# Side-chain replacements in a minibinder against an IrrE N-terminal-like domain

A tyrosine stands out on one helix of the target, an IrrE N-terminal-like domain-containing protein from Actinomycetes, with an alanine one turn before it and a lysine one turn after. A 63-residue helical minibinder was modeled against this surface and then varied. Every structure and outcome described here was computed, and none was measured at the bench.

Target sequence: MSSYALTEPSNLSYSAISAYAEKVGEHHGIYSRDGVADIHSLVAKLGGHVMASTSRESLHVREIGDFTINVPATTSPRRDRFTIAHELGHYFLHYLLPKREGEQGYGRGGRNRAETEANVFASSLLMPESKFREQCHRREDAWRAALHFDVSPAAAEVRAQVLRIP

Starting binder: MESEIERKIREILKKYGGFTPAAFLEILVALKNNPDKSPATKKLLEKFKRLAKSKGYEIYKGA

The predicted pose of the binder on its target:
């Protein structure tokens, strides 16, 4: 089996990636009053589709407004939310931002800057900073934030660390 | 005399080769995080927001 080539990173600062992700969510009106993201609504509004698939290609963009996110056949809706948000990170950071044209595929890459960028995008999109701080005043409250935002405890703990919650 | 925020913006523009969508995002963050909230800083923020809109750099729309 061949693997996909590594995705070229945007090299935006993580603060800029976070701001970008939050602006995307706010612009498309995906947040409840308590800051919980409707990720599937966002995909649909962008013209995308989510498919359960064994494909090694996690995101396939045919053109702006026409893309497919392939999620594993696993049955964890919470994991799917982060996976979908991660692939939206590739769409915004690695396709739209550099103004790529035409058909592009993105694989489930390894440990590299582009994957970190997509994770920062996903985390910020699902757990916008101001709403996260309302749910998590201390590190030990990260489990409450995880329940609130419907993300894994590990994702909420990382978010708390990045935001320097005491 | 060039202010600290103006120097930072000039450095961002140099890094990206001009006012690109990526440069706009970095300038937006730099201005919003600037501790100097003077009217001049706010005016710069609004100037760059208007410039980005005129160039179609509202890339968070997905189009």
């Amino acid at each position: 089996m061949s693997s996909y080539a590594l995705t070229e990173p945007s090299n935006l600062s993580y603060s800029a990636i976070s701001a970008y992700a939050e602006k995307v969510g706010e612009h498309h009106g995906i947040y409840s009053r308590d800051g919980v993201a409707d990720i599937h609504s966002l995909v649909a509004k962008l013209g995308g589709h989510v498919m359960a698939s064994t494909s090694r290609e996690s995101l396939h963009v045919r053109e702006i407004g026409d893309f497919t996110i392939n999620v594993p056949a696993t049955t964890s809706p919470r994991r799917d939310r982060f996976t979908i948000a991660h692939e939206l990170g590739h769409y915004f950071l690695h396709y739209l931002l550099p103004k790529r044209e035409g058909e592009q595929g993105y694989g489930r890459g390894g440990r590299n800057r582009a994957e970190t960028e997509a994770n920062v995008f996903a985390s910020s999109l699902l757990m916008p900073e101001s709403k996260f701080r309302e749910q998590c005043h201390r590190r030990e409250d990260a489990w409450r934030a995880a329940l609130h935002f419907d993300v894994s405890p590990a994702a909420a703990e990382v978010r708390a660390q990045v935001l320097r919650i005491p | 005399m060039e202010s600290e925020i103006e120097r930072k913006i000039r450095e961002i523009l140099k890094k990206y080769g001009g006012f690109t969508p990526a440069a706009f995002l970095e300038i937006l963050v730099a201005l919003k995080n600037n501790p100097d909230k003077s009217p001049a800083t706010k005016k710069l923020l609004e100037k760059f927001k208007r410039l980005a809109k005129s160039k179609g750099y509202e890339i968070y729309k997905g189009a």

In the starting model, binder helix 2 laid Leu25 against target Leu12 and Tyr20, and Val29 against target Ser15 and Ala16, while its Glu26 hydrogen-bonded to target Ser13. Binder helix 4 contributed Ile59, Tyr60 and Lys61, which together covered target Tyr20, Lys23, Val24, His27, His28 and Leu97. Each replacement was made in the best binder available at that point, called the parent sequence.

## G62S

The first replacement modeled was G62S, and it appeared to impair binding. Binder Gly62, in the loop after helix 4, had lightly brushed a largely hydrophobic patch that included target Leu46, Ile64, Phe92 and Leu96. With serine there, the binder could not be placed reliably, so there were no new contacts to interpret. Glycine stayed.

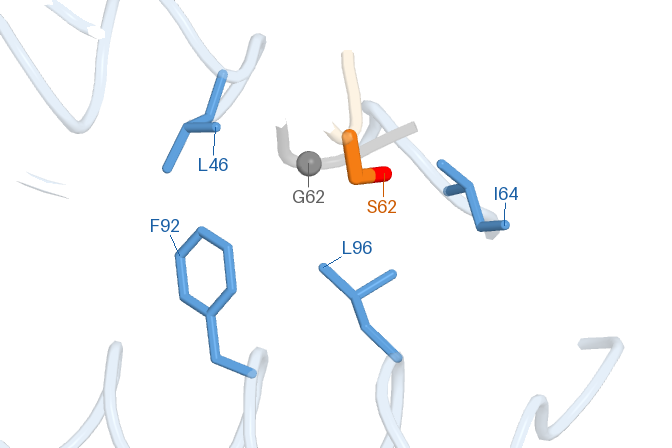
G62S beside target Leu46, Ile64, Phe92 and Leu96, with the old residue in gray, the new side chain in orange and the target's residues in blue. In every panel, a dashed line is a polar contact in that particular model; the text counts only contacts that most of the models share.

## E26T and K61I

Predicted binding by the E26T/K61I variant trailed that of the parent sequence. Binder Glu26 had hydrogen-bonded to both the backbone and side chain of target Ser13, while binder Lys61 had rested on target His27. Both became shorter, β-branched residues, and no dependable binding mode emerged. Either replacement could have been responsible, and neither was kept.

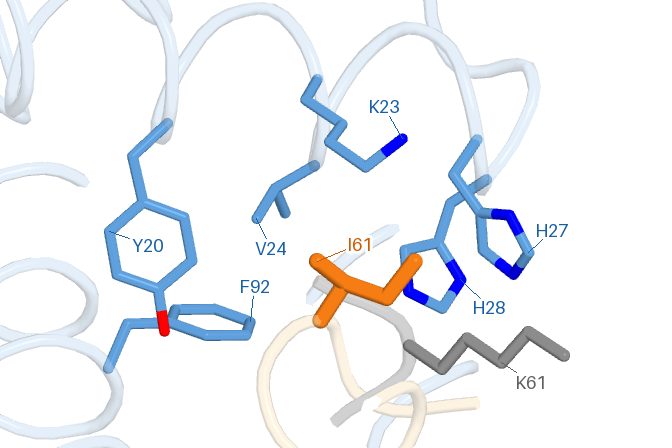
K61I with target Tyr20, Lys23, Val24, His27, His28 and Phe92.

## L28Y and K61F

Carrying L28Y and K61F, the binder was predicted to bind more readily. On binder helix 2, Leu28 had made no lasting contact, whereas Tyr28 reached target Ala19 and Lys23. On helix 4, Phe61 kept the lysine's contact with target His27 and its backbone hydrogen bond to His28, and added packing against target Tyr20 and Lys23.

The binder also shifted. Its Ile59 left target Tyr20 and Leu97, and its Tyr60 exchanged packing against Tyr20 for a backbone hydrogen bond while settling onto target Leu96 and Leu97. The two new rings plausibly buried more of the target helix, including the aliphatic stem of Lys23, though their shares could not be separated here. Both were carried forward.

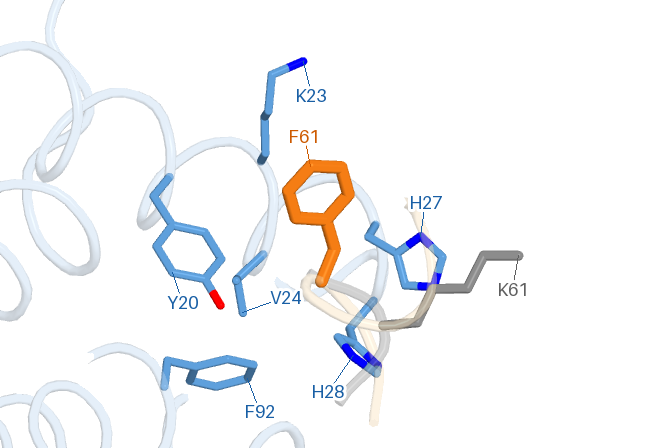
K61F with target Tyr20, Lys23, Val24, His27, His28 and Phe92.

## F61E

The prediction for F61E was a large loss of binding. The binder's phenyl ring had lain against target Tyr20, Lys23 and His27, and the glutamate variant found no convincing position. A carboxylate is costly to desolvate and offers little nonpolar surface, which probably outweighed any attraction to the target lysine. Phe61 was retained.

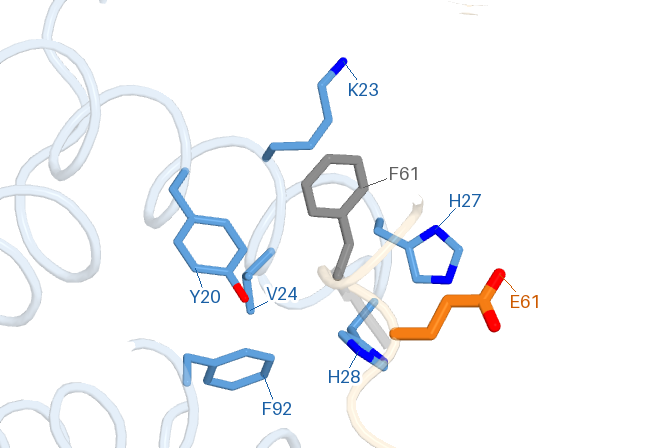
F61E with target Tyr20, Lys23, Val24, His27, His28 and Phe92.

## L25I

When L25I was modeled, it appeared to impair binding severely. Binder Leu25 had leaned on target Tyr20, and with isoleucine the arrangement of the complex became uncertain. The two side chains are isomers, so shape is the likely cause: branching at the β-carbon moves bulk toward the helix backbone and restricts the available rotamers. Leucine stayed.

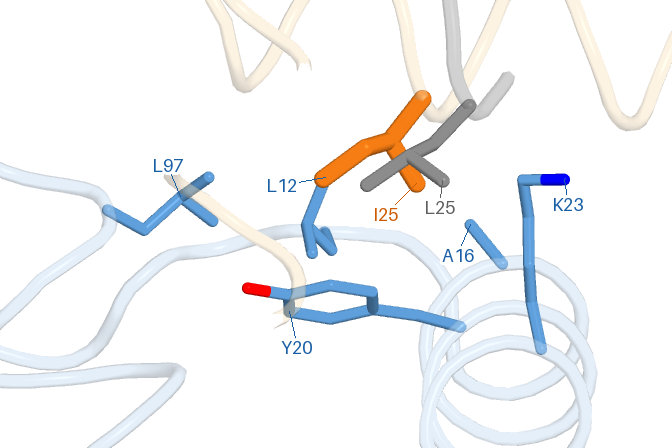
L25I with target Leu12, Ala16, Tyr20, Lys23 and Leu97.

## K49E

Computed binding by the K49E variant far surpassed that of the parent sequence. Lys49, on binder helix 3, had no persistent partner, and Glu49 only grazed target Lys23. Elsewhere, binder Phe24 gained contact with target Lys23 and binder Phe61 with target Val24, while binder Tyr60 lost a hydrogen bond to target Lys99.

These modest changes hardly account for so large an effect. Electrostatics is a reasonable guess, since the charge reversal would turn repulsion from target Lys23 into attraction. K49E joined the parent sequence.

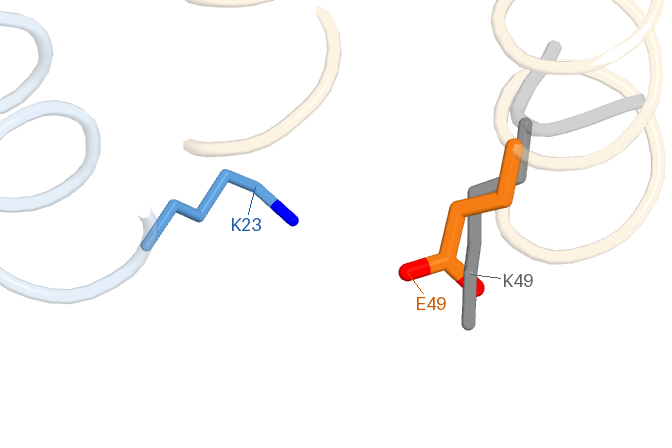
K49E with target Lys23.

## G62S in the updated parent sequence

Given G62S in this new background, the binder was expected to bind much less readily. Binder Gly62 had skimmed target His28, Leu46, Phe92 and Leu96. Ser62 sat against target His27 instead, and binder Ala63 moved onto target Leu96. This rearrangement suggests that the tail needed either the small size of glycine or its unusual backbone freedom. Serine was again set aside.

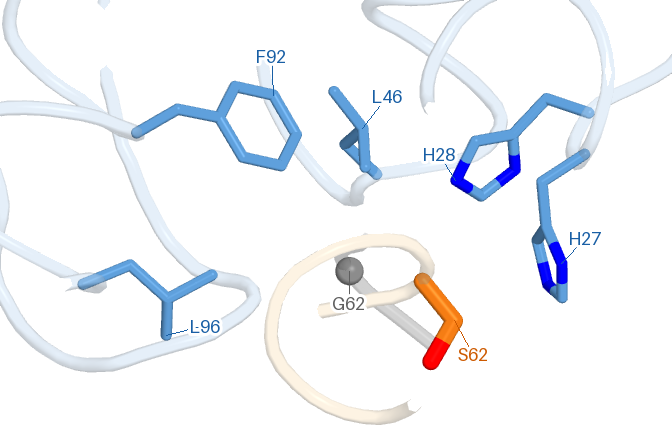
G62S with target His27, His28, Leu46, Phe92 and Leu96.

## E26Y and I59Y

For E26Y together with I59Y, the computed result was a large loss. Binder Tyr26 retained a hydrogen bond to target Ser13 and contact with Ala16, but lacked the glutamate's bond to the Ser13 backbone and its packing against target Leu12 and Ser13. Binder Val29 slid from target Ser15 and Ala16 to Ala19.

On helix 4, Tyr59 reached target Ile64, Leu96 and Lys99, where isoleucine had only skirted Leu96. That added surface may have been outweighed by the disturbance along helix 2, although neither replacement was tested alone. Both were dropped.

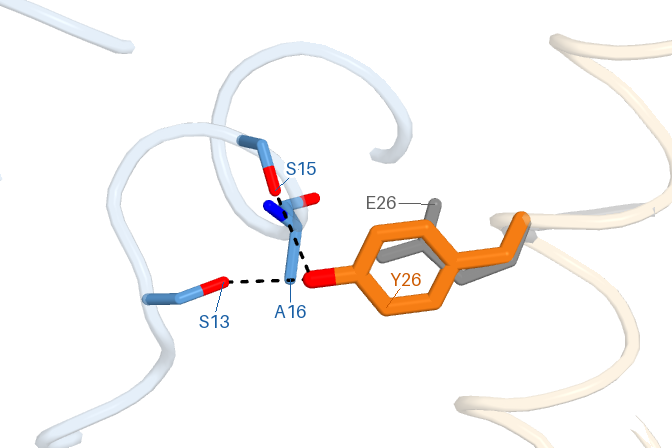
E26Y with target Ser13, Ser15 and Ala16, the old binder superimposed on the new pose.

## K15R and F24L

Modeled together, K15R and F24L appeared to weaken binding greatly. Lys15, on binder helix 1, had no regular contact with the target, while Phe24, on helix 2, had lain against target Lys23. The variant gave no trustworthy complex. Loss of the ring is the more obvious suspect, but the arginine could not be cleared, and the parent sequence stood.

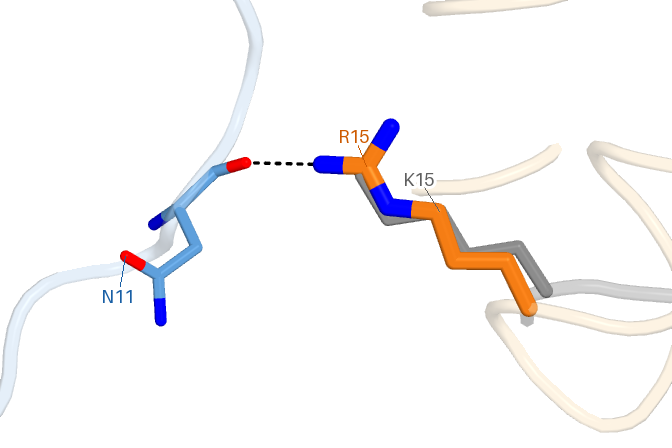
K15R with target Asn11.

## Y28L

Predicted binding by the Y28L variant fell far behind that of the parent sequence. Leucine still touched target Lys23 but no longer spanned to Ala19, and binder Glu26 lost its packing against target Leu12. This reversion isolated one half of the earlier L28Y/K61F pair and showed that, in this background, the tyrosine mattered in its own right, probably through its longer reach and flat face. Tyr28 was kept.

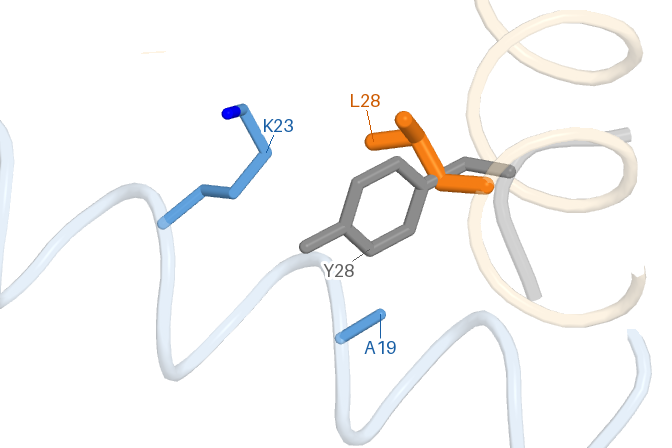
Y28L with target Ala19 and Lys23.

## A63G

With A63G, the binder was predicted to bind about as before. Its C-terminal residue made only glancing contact with target His27 as either alanine or glycine, so the methyl group seemed to contribute little. The parent sequence kept Ala63.

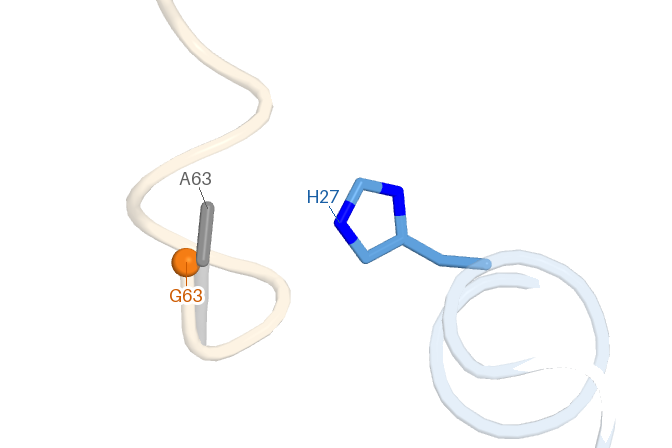
A63G with target His27.

## L25V and F61K

The modeled outcome of L25V with F61K was a large loss. Binder Lys61 preserved the backbone hydrogen bond to target His28 but none of the ring's packing against target Tyr20, Lys23, Val24 and His27. The binder shifted, so that Val25 touched target Leu12 and Leu97 as well as Tyr20. Binder Lys15 bonded to the backbone of target Asn11, and binder Pro21 met target Leu97 and Lys99.

Meanwhile, binder Phe24, Glu26 and Tyr28 lost their respective contacts with target Lys23, Ala16 and Ala19. The new contacts thus seemed to mark a displaced binder more than an improved fit. Neither replacement was retained.

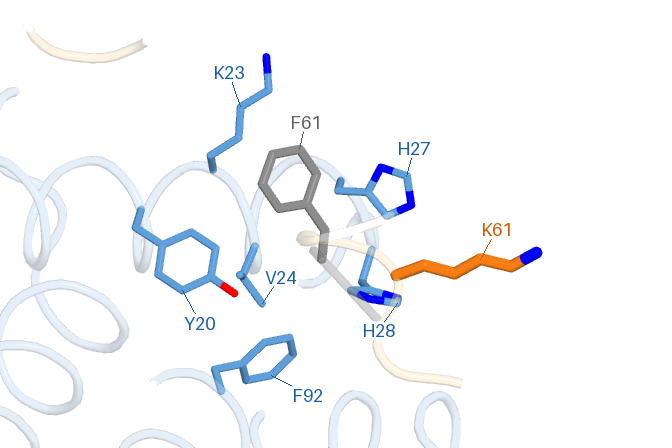
F61K with target Tyr20, Lys23, Val24, His27, His28 and Phe92.

## A22D

In the model, A22D appeared to impair binding. Ala22, early in binder helix 2, had been in faint contact with target Leu12 and Leu97, and aspartate pressed more closely on both. Holding a charge against two leucines likely cost more in desolvation than the contact returned. Alanine stayed.

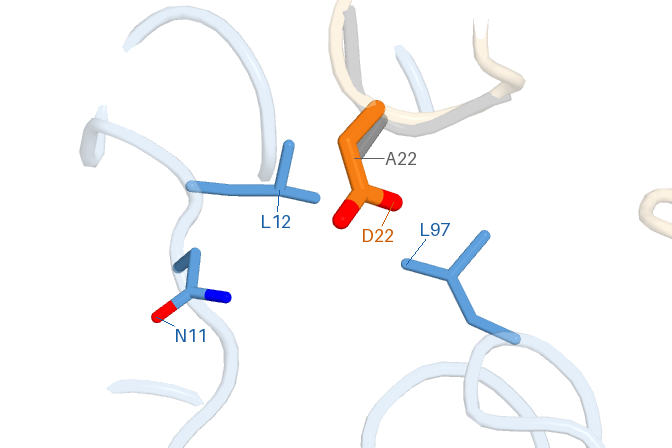
A22D with target Asn11, Leu12 and Leu97.

## A22D and F61S

Computed binding by the A22D/F61S variant lagged far behind that of the parent sequence. The binder adopted a different pose, in which neither Asp22 nor Ser61 kept hold of the target. The drop was larger than with A22D alone, consistent with the binder's Phe61 ring having anchored helix 4 between target Tyr20 and His27. The pair was discarded.

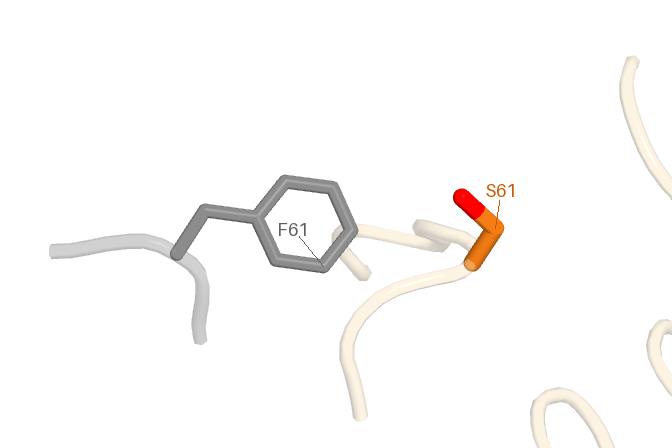
F61S with the old binder superimposed on the new pose and no target residue near enough to draw.

## V29A

Bearing V29A, the binder was expected to bind more readily. Binder Val29 had touched target Ser15 and Ala16, and alanine touched only Ala16. Around it, however, binder Lys32 formed a salt bridge with target Glu22, binder Asn33 hydrogen-bonded to target Ser15, and binder Leu25 reached target Leu97. Binder Phe24 came off target Lys23.

The smaller, helix-favoring side chain may have let helix 2 settle closer, bringing its polar residues within reach of partners. V29A was carried forward.

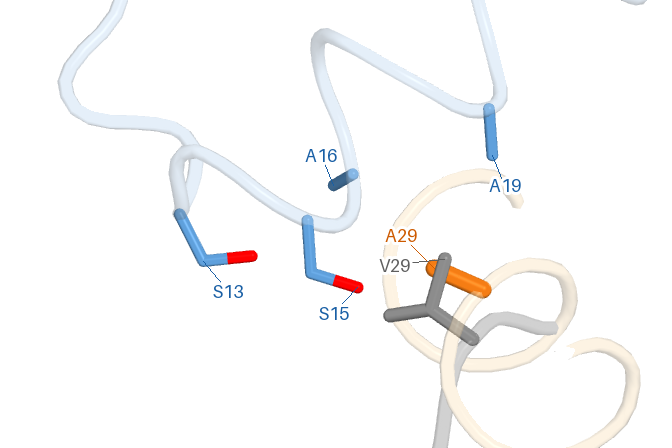
V29A with target Ser13, Ser15, Ala16 and Ala19.

## F61W

The prediction for F61W was essentially no change. Tryptophan kept the contacts with target Lys23 and His27 and the backbone bond to His28, while trading target Tyr20 for Val24. Binder Phe24 also returned to target Lys23. The site apparently accepted either aromatic ring, with no advantage for the larger, and Phe61 remained.

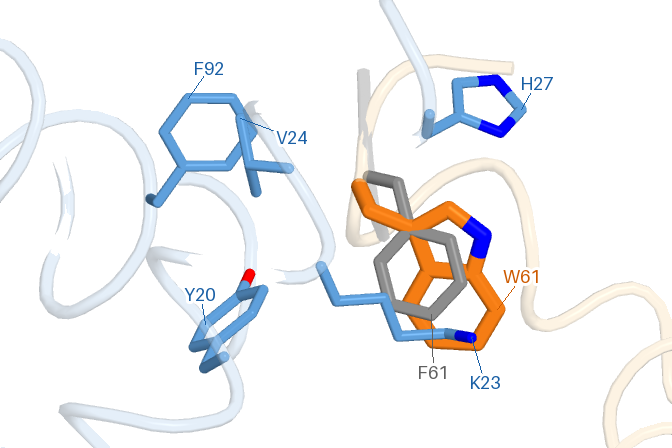
F61W with target Tyr20, Lys23, Val24, His27 and Phe92.

## E26N

Modeling E26N indicated sharply impaired binding. Binder Asn26 still hydrogen-bonded to target Ser13, but lost the bond to its backbone and the packing against target Leu12, Ser13 and Ala16. The salt bridge from binder Lys32 to target Glu22 also disappeared.

Glutamate probably supplied both the length and the charged acceptor suited to this loop, a reading compatible with the earlier threonine and tyrosine variants, despite their second replacements. Glu26 stayed.

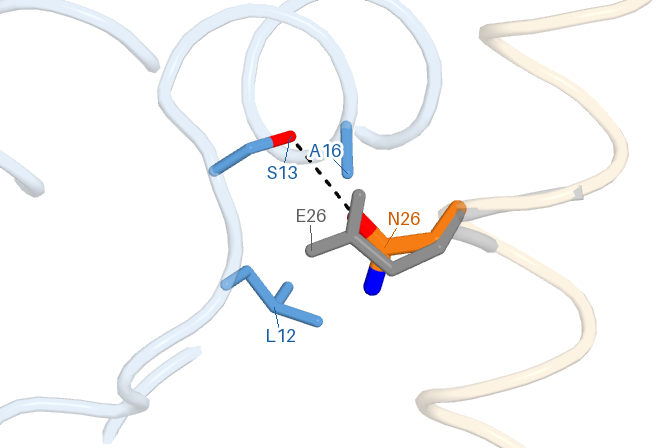
E26N with target Leu12, Ser13 and Ala16.

## G62N

Predicted binding by the G62N variant fell short of that of the parent sequence. Asparagine gave up the glycine's light contacts with target His28, Leu46, Phe92 and Leu96 to lie against target His27 and hydrogen-bond to it, while binder Phe61 lost its own contact with that histidine. As with serine, adding a side chain seemed to redirect the tail. Glycine was retained.

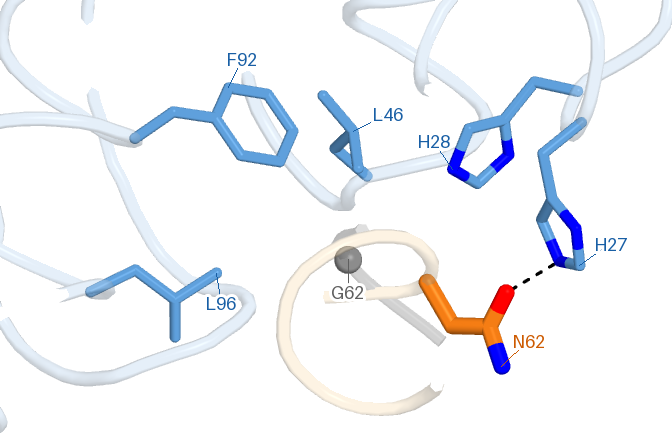
G62N with target His27, His28, Leu46, Phe92 and Leu96.

## K32L and E58K

With K32L and E58K, the binder was predicted to bind less readily. Leu32, on binder helix 2, could not form the salt bridge to target Glu22 and merely brushed target Ala19. Position 58, on helix 4, stayed at the fringe of target His27 with either charge. The broken salt bridge is the simplest explanation, though an effect of the charge reversal could not be excluded. Neither was kept.

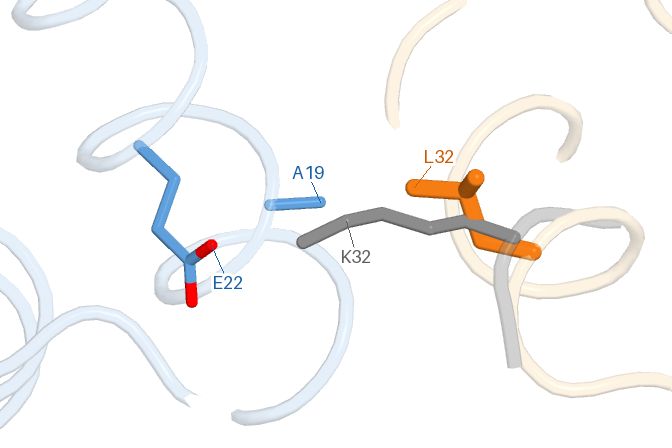
K32L with target Ala19 and Glu22.

## L28Y, V29A, K49E and K61F together

The best design overall carried these four replacements. Its predicted binding was far better than that of the starting binder, and its interface was modeled with confidence.

Final binder: MESEIERKIREILKKYGGFTPAAFLEIYAALKNNPDKSPATKKLLEKFERLAKSKGYEIYFGA

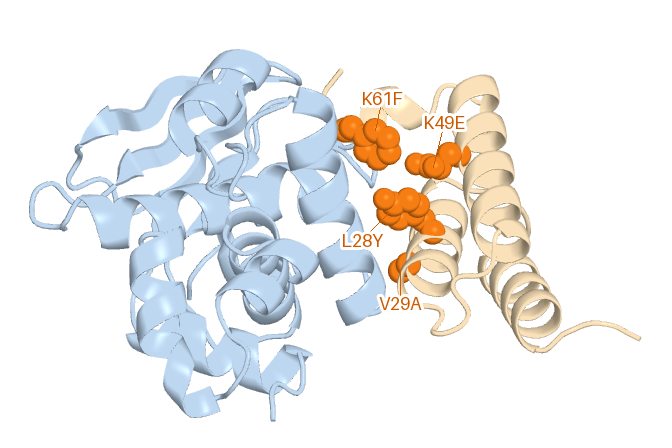
The final complex, with the target in pale blue, the binder in pale orange and the side chains of L28Y, V29A, K49E and K61F as orange spheres.

The predictions favored a binder that surrounded target Tyr20 and Lys23 with well-fitted hydrophobic surface. On helix 2, that meant leucine at 25 against target Tyr20 and Leu97, and tyrosine at 28 across target Ala19 and Lys23. On helix 4, it meant phenylalanine or tryptophan at 61, beside target His27. Binder Tyr60 covered target Leu96, Leu97 and Lys99, but was never varied.

Around that core, the models preferred specific polar partners: glutamate at binder position 26 for target Ser13, glutamate at 49, which formed a salt bridge with target Lys23 in the final complex, and probably lysine at 32 for target Glu22. Small residues did best at binder positions 22 and 29, both alanine, and at 62, a glycine.

The predictions argued against β-branching at binder position 25, a shortened side chain at 26, a nonaromatic residue at 61, and an acid at 22 facing the target's leucines. Extra contacts tended not to help when they came at the expense of the aromatic packing or the hold on target Ser13.